A minibinder against a Moraxella ACT domain-containing protein

The surface covered by this binder was mostly helical. On the target, an ACT domain-containing protein from Moraxella sp. VT-16-12, it took in the C-terminal helix and its tail, a neighboring helix and a patch near the N-terminus. The 68-residue minibinder lay across it with four strands and their loops. All structures and binding effects described here were computed, not measured.

Target sequence: MMPISDLPTLISSMNPVLNDGVYYFATLTKNIPPTDIIASIYEQEGLSVVISEQTAKQHNLATQFKSAWITLNAHSDLSAIGLTATFAKALSDVGISCNVVAGNHHDHIFVPFDKKELAIQTLLALQQSANSSKHLV

Starting binder: MVYRARVNGVRITLVLFPDSDSDDPDNYVGVLIAFPDDGDVSRLEALASRGTEAEAMRAFERAIEEYR

Co-folded model of the target and the binder:
């Protein structure tokens, strides 16, 4: 197993991408095609999901937290220390709620839809800050 | 627009982008990041503000002075 890269290296290569569309959190009250579910977790209250606005309307699902979906296109390292803390702090410092879903291949972030531009720009600025080759003395 | 400095082991970055919520072409959103070279998250700072490019540049210069 290759050693974990240092934190600035992880941040400088995280490559955030803003996905198109509007997304919501919901508790499923009926079966829907698995391909319509972006993320899920079983809770005592039922199956919590993240779904598109289109999916929510098609199935008349009650929803909350209108959000934008950002994917970190860097390689996911589920053992990494500090990556999530770092981007969550940057978003928090600029007043943005950060809802993280760890995928096997990529991290995903759901932010308030009305703050999507600030969110993606903050993550891009953070990435640029971590790139040591561009900060010359 | 991106502005960069490195002071006392901290990487200071200002990113400016047009304020999409404003009709004024002189209005920007600026994101200022102070990123320590060693990646110590407790010393990471970020700030967003709205204003003119000149106001953002003054904030950038002030951040540089704070880390001297």
């Amino acid at each position: 197993m290759m050693p974990i890269s240092d934190l600035p290296t992880l941040i400088s290569s995280m490559n955030p991408v803003l996905n198109d569309g509007v997304y919501y959190f919901a508790t499923l009250t009926k079966n829907i095609p698995p391909t319509d579910i972006i993320a899920s977790i079983y809770e005592q209250e039922g199956l919590s999901v993240v779904i598109s606005e289109q999916t929510a309307k098609q199935h008349n699902l009650a929803t909350q937290f209108k959000s934008a979906w950002i994917t970190l296109n860097a390689h996911s390292d589920l053992s990494a220390i500090g990556l999530t803390a770092t981007f969550a702090k940057a978003l928090s410092d600029v007043g943005i709620s950060c809802n993280v879903v760890a995928g096997n291949h990529h991290d995903h972030i759901f932010v308030p839809f009305d703050k999507k531009e600030l969110a993606i720009q903050t993550l891009l600025a953070l990435q640029q800050s971590a790139n040591s080759s561009k900060h010359l003395v | 627009m991106v502005y960069r400095a490195r002071v006392n082991g901290v990487r200071i970055t200002l990113v400016l982008f047009p304020d999409s919520d404003s009709d004024d072409p002189d209005n920007y959103v600026g994101v200022l990041i102070a990123f320590p070279d060693d990646g110590d998250v407790s010393r990471l700072e970020a700030l967003a503000s709205r204003g003119t490019e000149a106001e953002a540049m003054r904030a950038f210069e002030r951040a540089i002075e704070e880390y001297r």

Each variant was made from, and compared with, the working design, meaning the best binder up to that point. All edits were in the binder.

The first variant was R6Q/R11Y/V41L/A46F. Both arginines had touched the target's tail, V41 had rested on target A85, T86 and K89, and A46 on target A90 and D93. The predicted effect on binding was strongly unfavorable. No reliable placement of the binder emerged, so the damage could not be traced to any one edit.

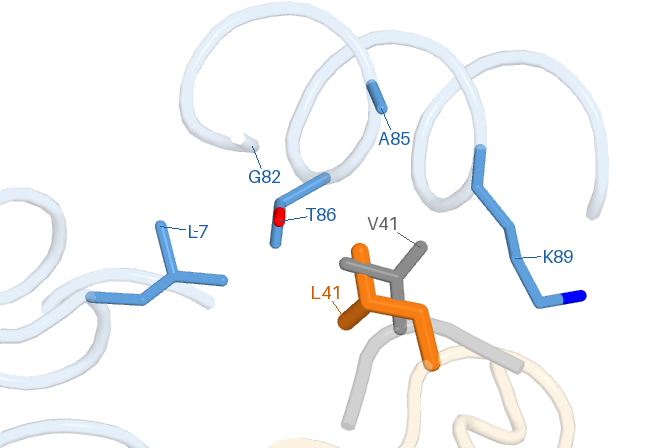
V41L overlaid on the earlier complex near target A85, T86 and K89, with the old side chain gray, the new one orange and target residues blue. Here and below, any dashes link polar atoms that lie close in one sampled model; a bond that most other predictions lack is treated as absent in the text.

In R6T/F35E/L47S/E61R, the best-connected residue replaced was F35, which had sat among target P8, I11, L126, S129 and A130. R6 had touched target H135, L47 had grazed target V94, and E61 had no regular partner. This was likely a poorer binder than the working design. The binder shifted, and E35 kept only target P8. A carboxylate in that largely hydrophobic patch was a plausible cause, though it was not tested alone.

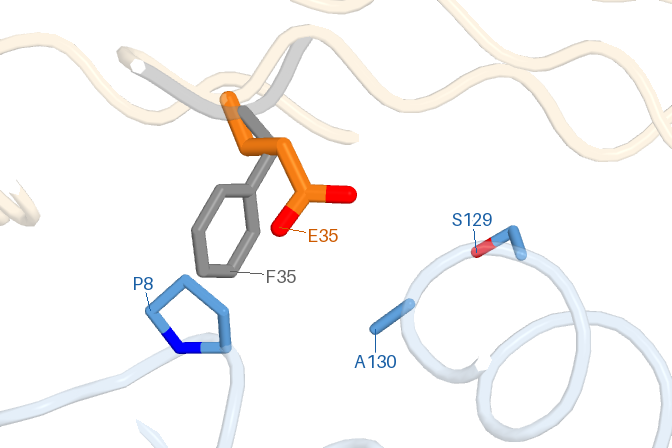
F35E with target P8, S129 and A130.

Next came R6N/V41F/E45D/A46N, which revisited R6, V41 and A46 and included E45, a residue that had just brushed target D93. It was predicted to hurt binding. F41 reached a different patch, target I4, L7, I81 and G82, while the backbone hydrogen bond at binder position 46 moved from target D93 to K89. The larger side chains may have pushed this edge of the binder out of place.

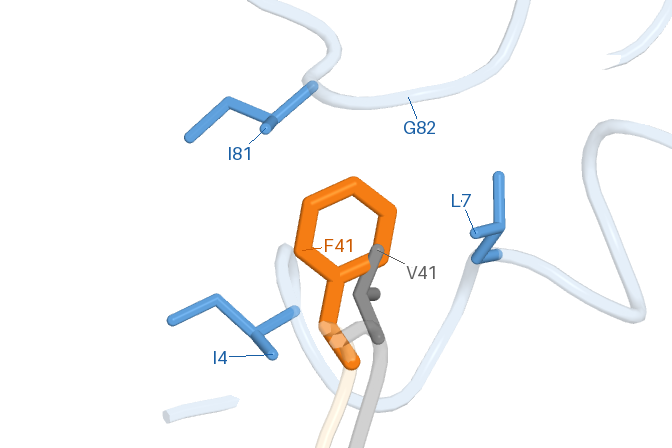
V41F with target I4, L7, I81 and G82.

E45S alone altered that same glancing contact with target D93. The substitution sharply reduced predicted affinity. S45 had no lasting partner, the binder slid, and its R4, R6 and R11 all came off target H135. So faint an original contact did not explain so large a loss.

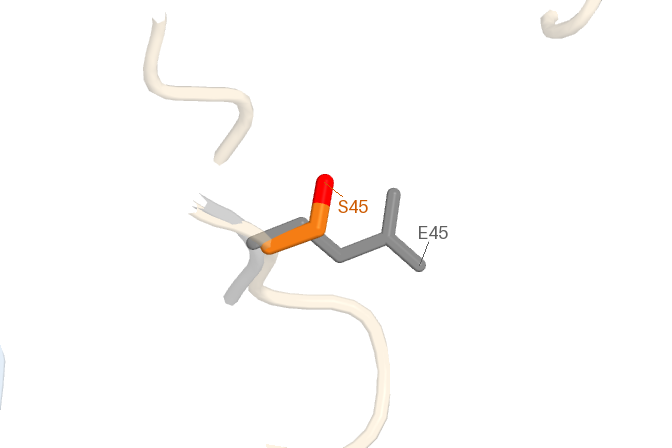
E45S, with no target residue near enough to be drawn.

R4M/R11I/S20E/V41Q replaced side chains that had hydrogen-bonded to target Q128, the A130 backbone and E117, respectively, along with the valine beside target T86. It made for a much worse binder in the prediction. The complex was too uncertain to read, although lost hydrogen bonds and a polar group at position 41 could both have contributed.

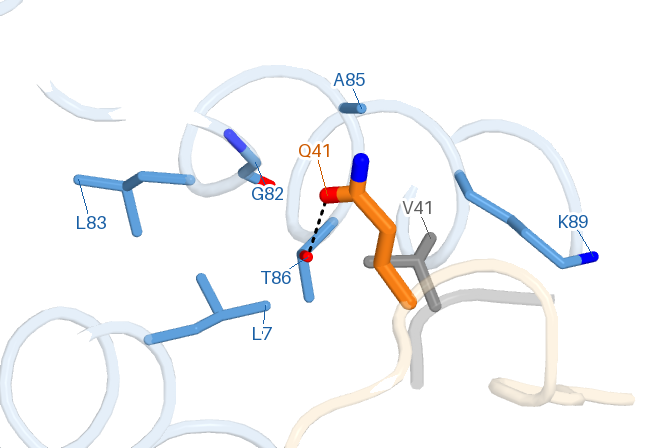
V41Q with target residues including A85, T86 and K89.

In R11E/I12A/F17H/D37I, R11 had held the target's A130 backbone and F17 had lain against target E117, L118 and Q121; I12 and D37 were peripheral. The computed result was a loss relative to the working design. E11 bonded to the target's S133 backbone and H17 to target Q121, but these polar contacts apparently did not make up for reduced packing on the helix and tail.

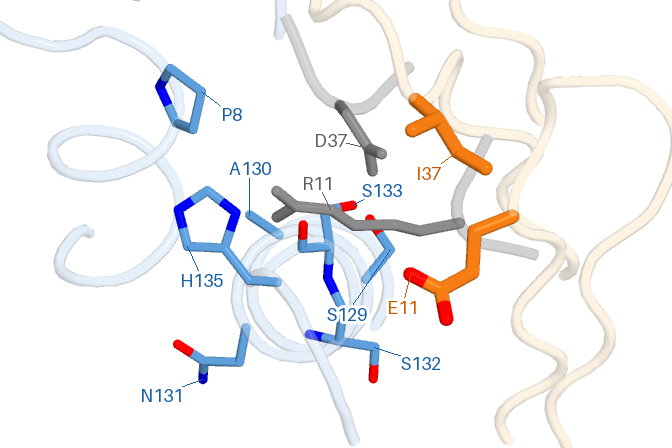
R11E and D37I with target P8, A130, S133 and H135.

P18I/F35R/E45F/A46I changed the phenylalanine in the hydrophobic patch, the alanine on target A90 and D93, and residues skimming target E117 and D93. Its modelled effect was strongly unfavorable. The binder docked differently, with R35 touching target P8 and bonding to the A130 backbone, and I46 on target T86. Charge at 35 or bulk at 46 may have been responsible, but neither was isolated.

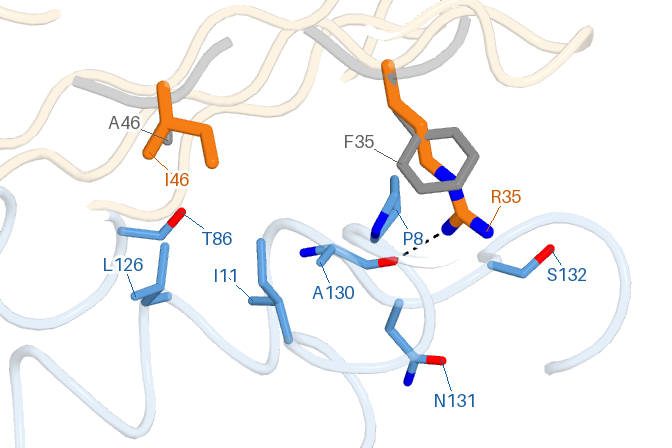
F35R and A46I with target P8, I11, T86, L126 and A130.

P18H replaced a second-strand proline that had scarcely reached target E117. The variant was likely a poorer binder. H18 only grazed target Q121, and the binder moved, breaking the bond from its R11 to target A130. The proline may have mattered for the strand's shape, since its own contacts explained little.

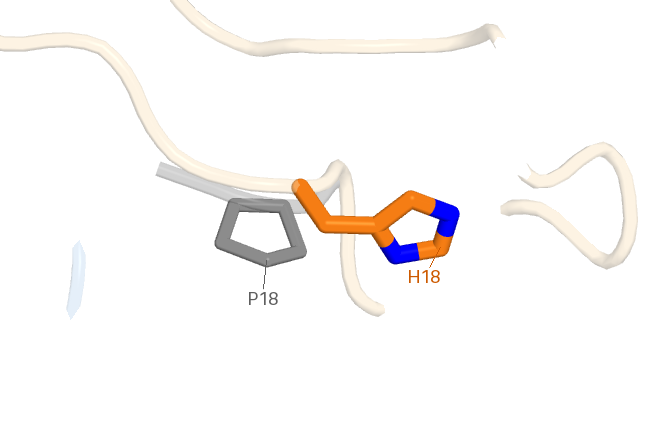
P18H, with no target residue within drawing range.

V15A trimmed a second-strand side chain that had rested on target A125. It was predicted to help binding, and the variant became the working design. A15 still touched A125, binder V29 and V31 gained target Q121, and F17 traded target E117 and L118 for L124. The smaller residue probably let the sheet settle more comfortably against the helix.

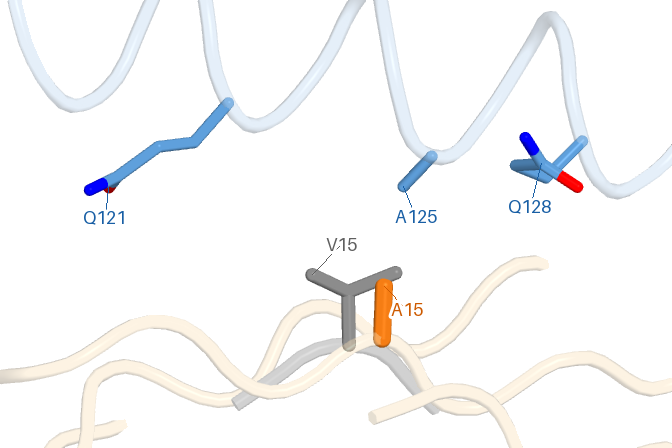
V15A with target Q121, A125 and Q128.

F17D put an acid in place of the ring now lying on target Q121 and L124. The substitution greatly reduced expected affinity. The binder took up another orientation, with D17 only just reaching target K115. As with histidine earlier, a more polar residue seemed a poor substitute for a broad nonpolar face.

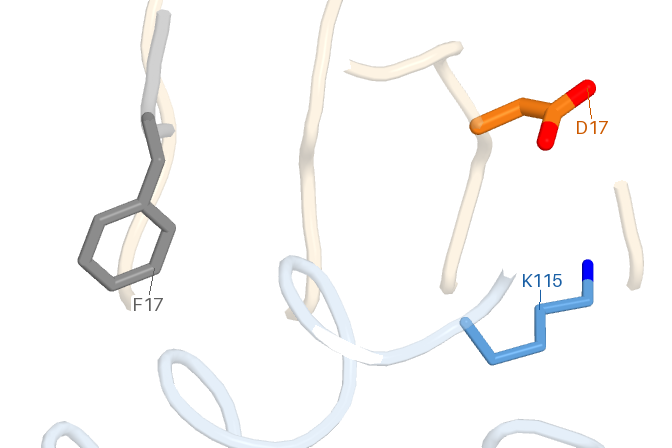
F17D with target K115.

V2T added a hydroxyl on the first strand, where the valine had no persistent target contact at this stage. It made for an essentially unchanged binder in the prediction and was not kept. T2 hydrogen-bonded to target Q128, and binder R4 gained a bond to that residue's backbone. Such bonds at an interface's rim may do little more than replace bonds to water.

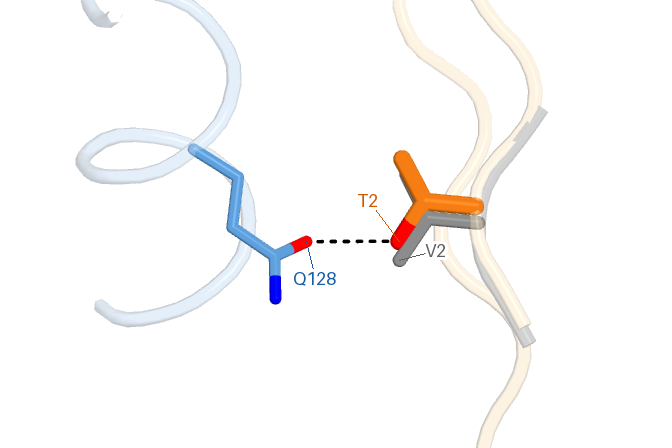
V2T with target Q128.

G39F/E45S/L47S/A48S combined a loop edit with three on the fourth strand. G39, E45 and L47 had lightly brushed target L7, D93 and V94, respectively, and A48 had sat on target V94 and L118. The computed result was a gain, and all four edits were carried forward. F39 covered target P8, I11 and A130, while binder F35 gave up P8 and A130 and picked up target T86. The serines added no contacts, so the new ring was the likeliest contributor, though unproven. E45S, so damaging alone in the starting binder, was tolerated in this setting.

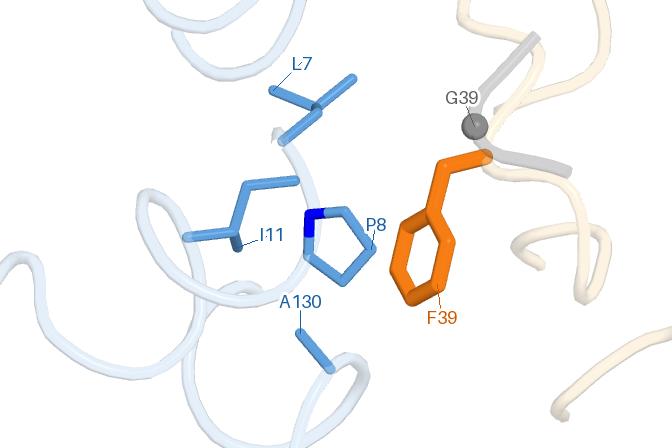
G39F with target L7, P8, I11 and A130.

L44Y enlarged a loop leucine that had nestled among target T86, K89 and L126, its backbone bonded to K89. The predicted effect was strongly unfavorable. Y44 kept those neighbors, added target A90 and bonded to the T86 backbone, but the K89 bond disappeared and binder F39 left target I11. The tyrosine was probably too bulky to fit without disturbing its surroundings.

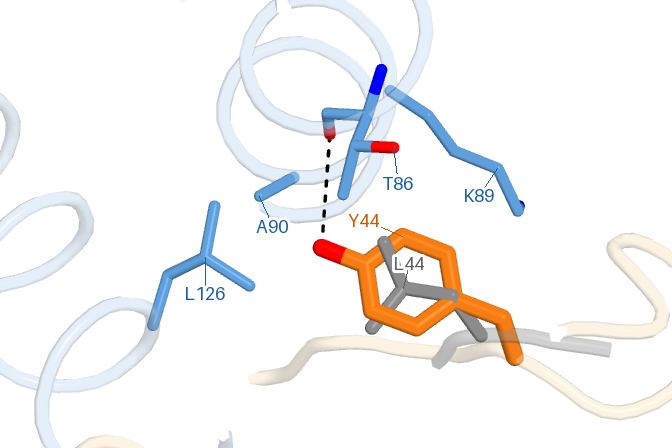
L44Y with target T86, K89, A90 and L126.

S20R replaced the loop serine that had hydrogen-bonded to target E117. It was likely on par with the working design, which stayed as it was. R20 formed a salt bridge with E117, perhaps offset by the cost of desolvating and ordering a long side chain.

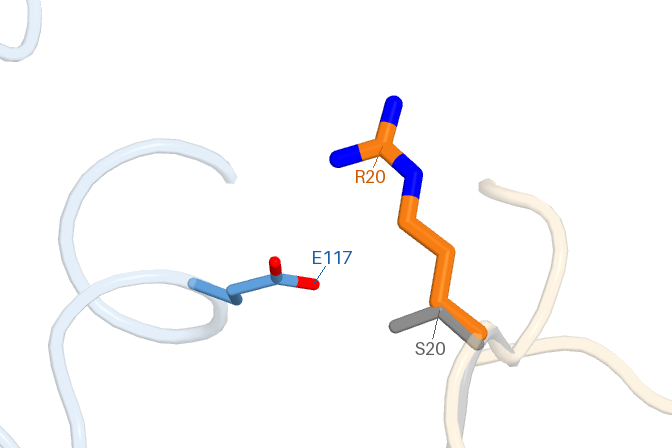
S20R with target E117.

A5R changed a first-strand alanine that had made no consistent contact with the target. It left predicted binding about the same and was set aside. The arginine found no stable partner either, which probably explained the indifference.

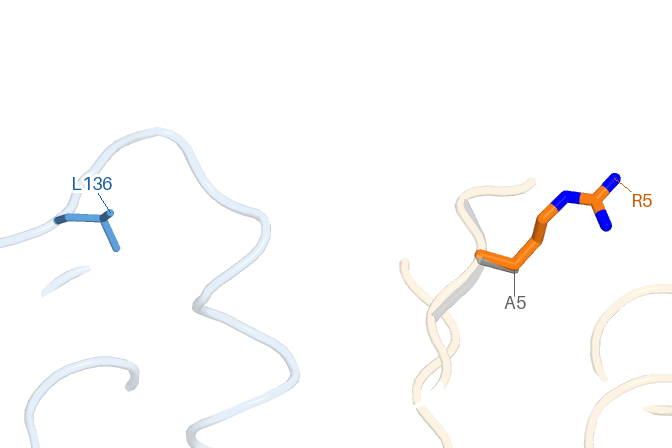
A5R with target L136.

F39G/L44A/S45H/S48V removed the ring from target P8, I11 and A130, shortened the leucine on target T86, K89 and L126, and replaced serines near target D93 and L118. These substitutions reduced modelled affinity. G39 merely grazed target L7, A44 kept only its backbone bond to K89, and binder F35 lost L126. V48 regained target V94, apparently too little to offset the missing hydrophobic surface.

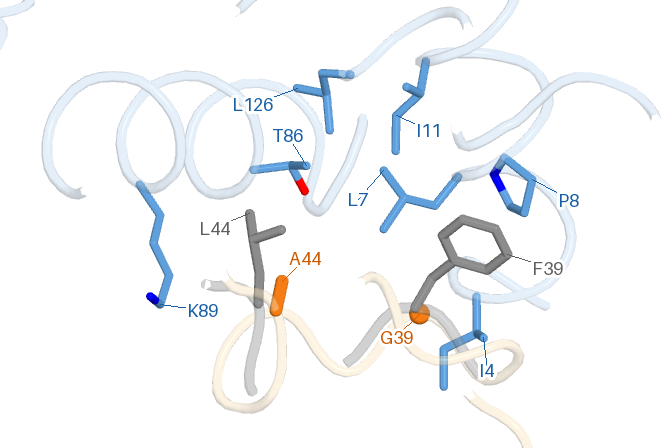
L44A and F39G with target P8, I11, T86, K89 and L126.

The best design overall carried V15A/G39F/E45S/L47S/A48S. It was predicted to bind far better than the starting binder, and its interface was modelled with confidence.

Final binder: MVYRARVNGVRITLALFPDSDSDDPDNYVGVLIAFPDDFDVSRLSASSSRGTEAEAMRAFERAIEEYR

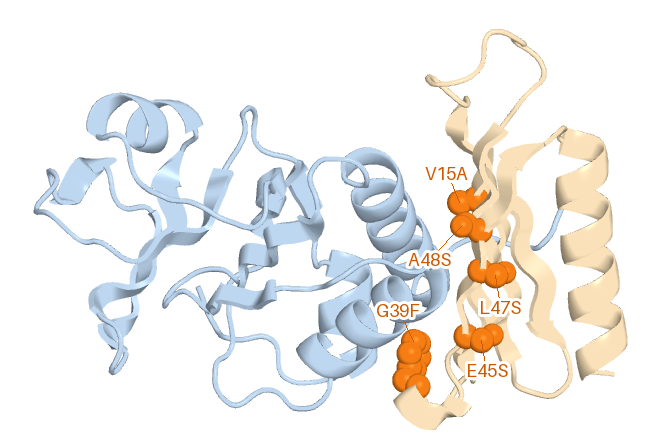
The final complex, with the target pale blue, the binder pale orange and side chains that differ from the start as orange spheres.

Taken together, the predictions favored a close, largely nonpolar fit. Along the target's C-terminal helix, that meant a small alanine at binder position 15 opposite target A125, phenylalanine at 17 over target Q121 and L124, and the unedited V29, V31 and I33 alongside. Around target P8, I11 and L126, they favored phenylalanines at binder positions 35 and 39, although that evidence came from combined edits. On the neighboring helix, they favored leucine at 44 and, less certainly, compact V41 and A46, with the backbone bonds to target K89 and D93 intact.

At the rim, binder R4 and S20 supplied hydrogen bonds, and further polar contacts brought no predicted gain. The predictions argued against charge at 17 or 35, extra bulk at 41, 44 or 46, and replacing P18, while the effect of serine at 45 appeared to depend on the rest of the binder.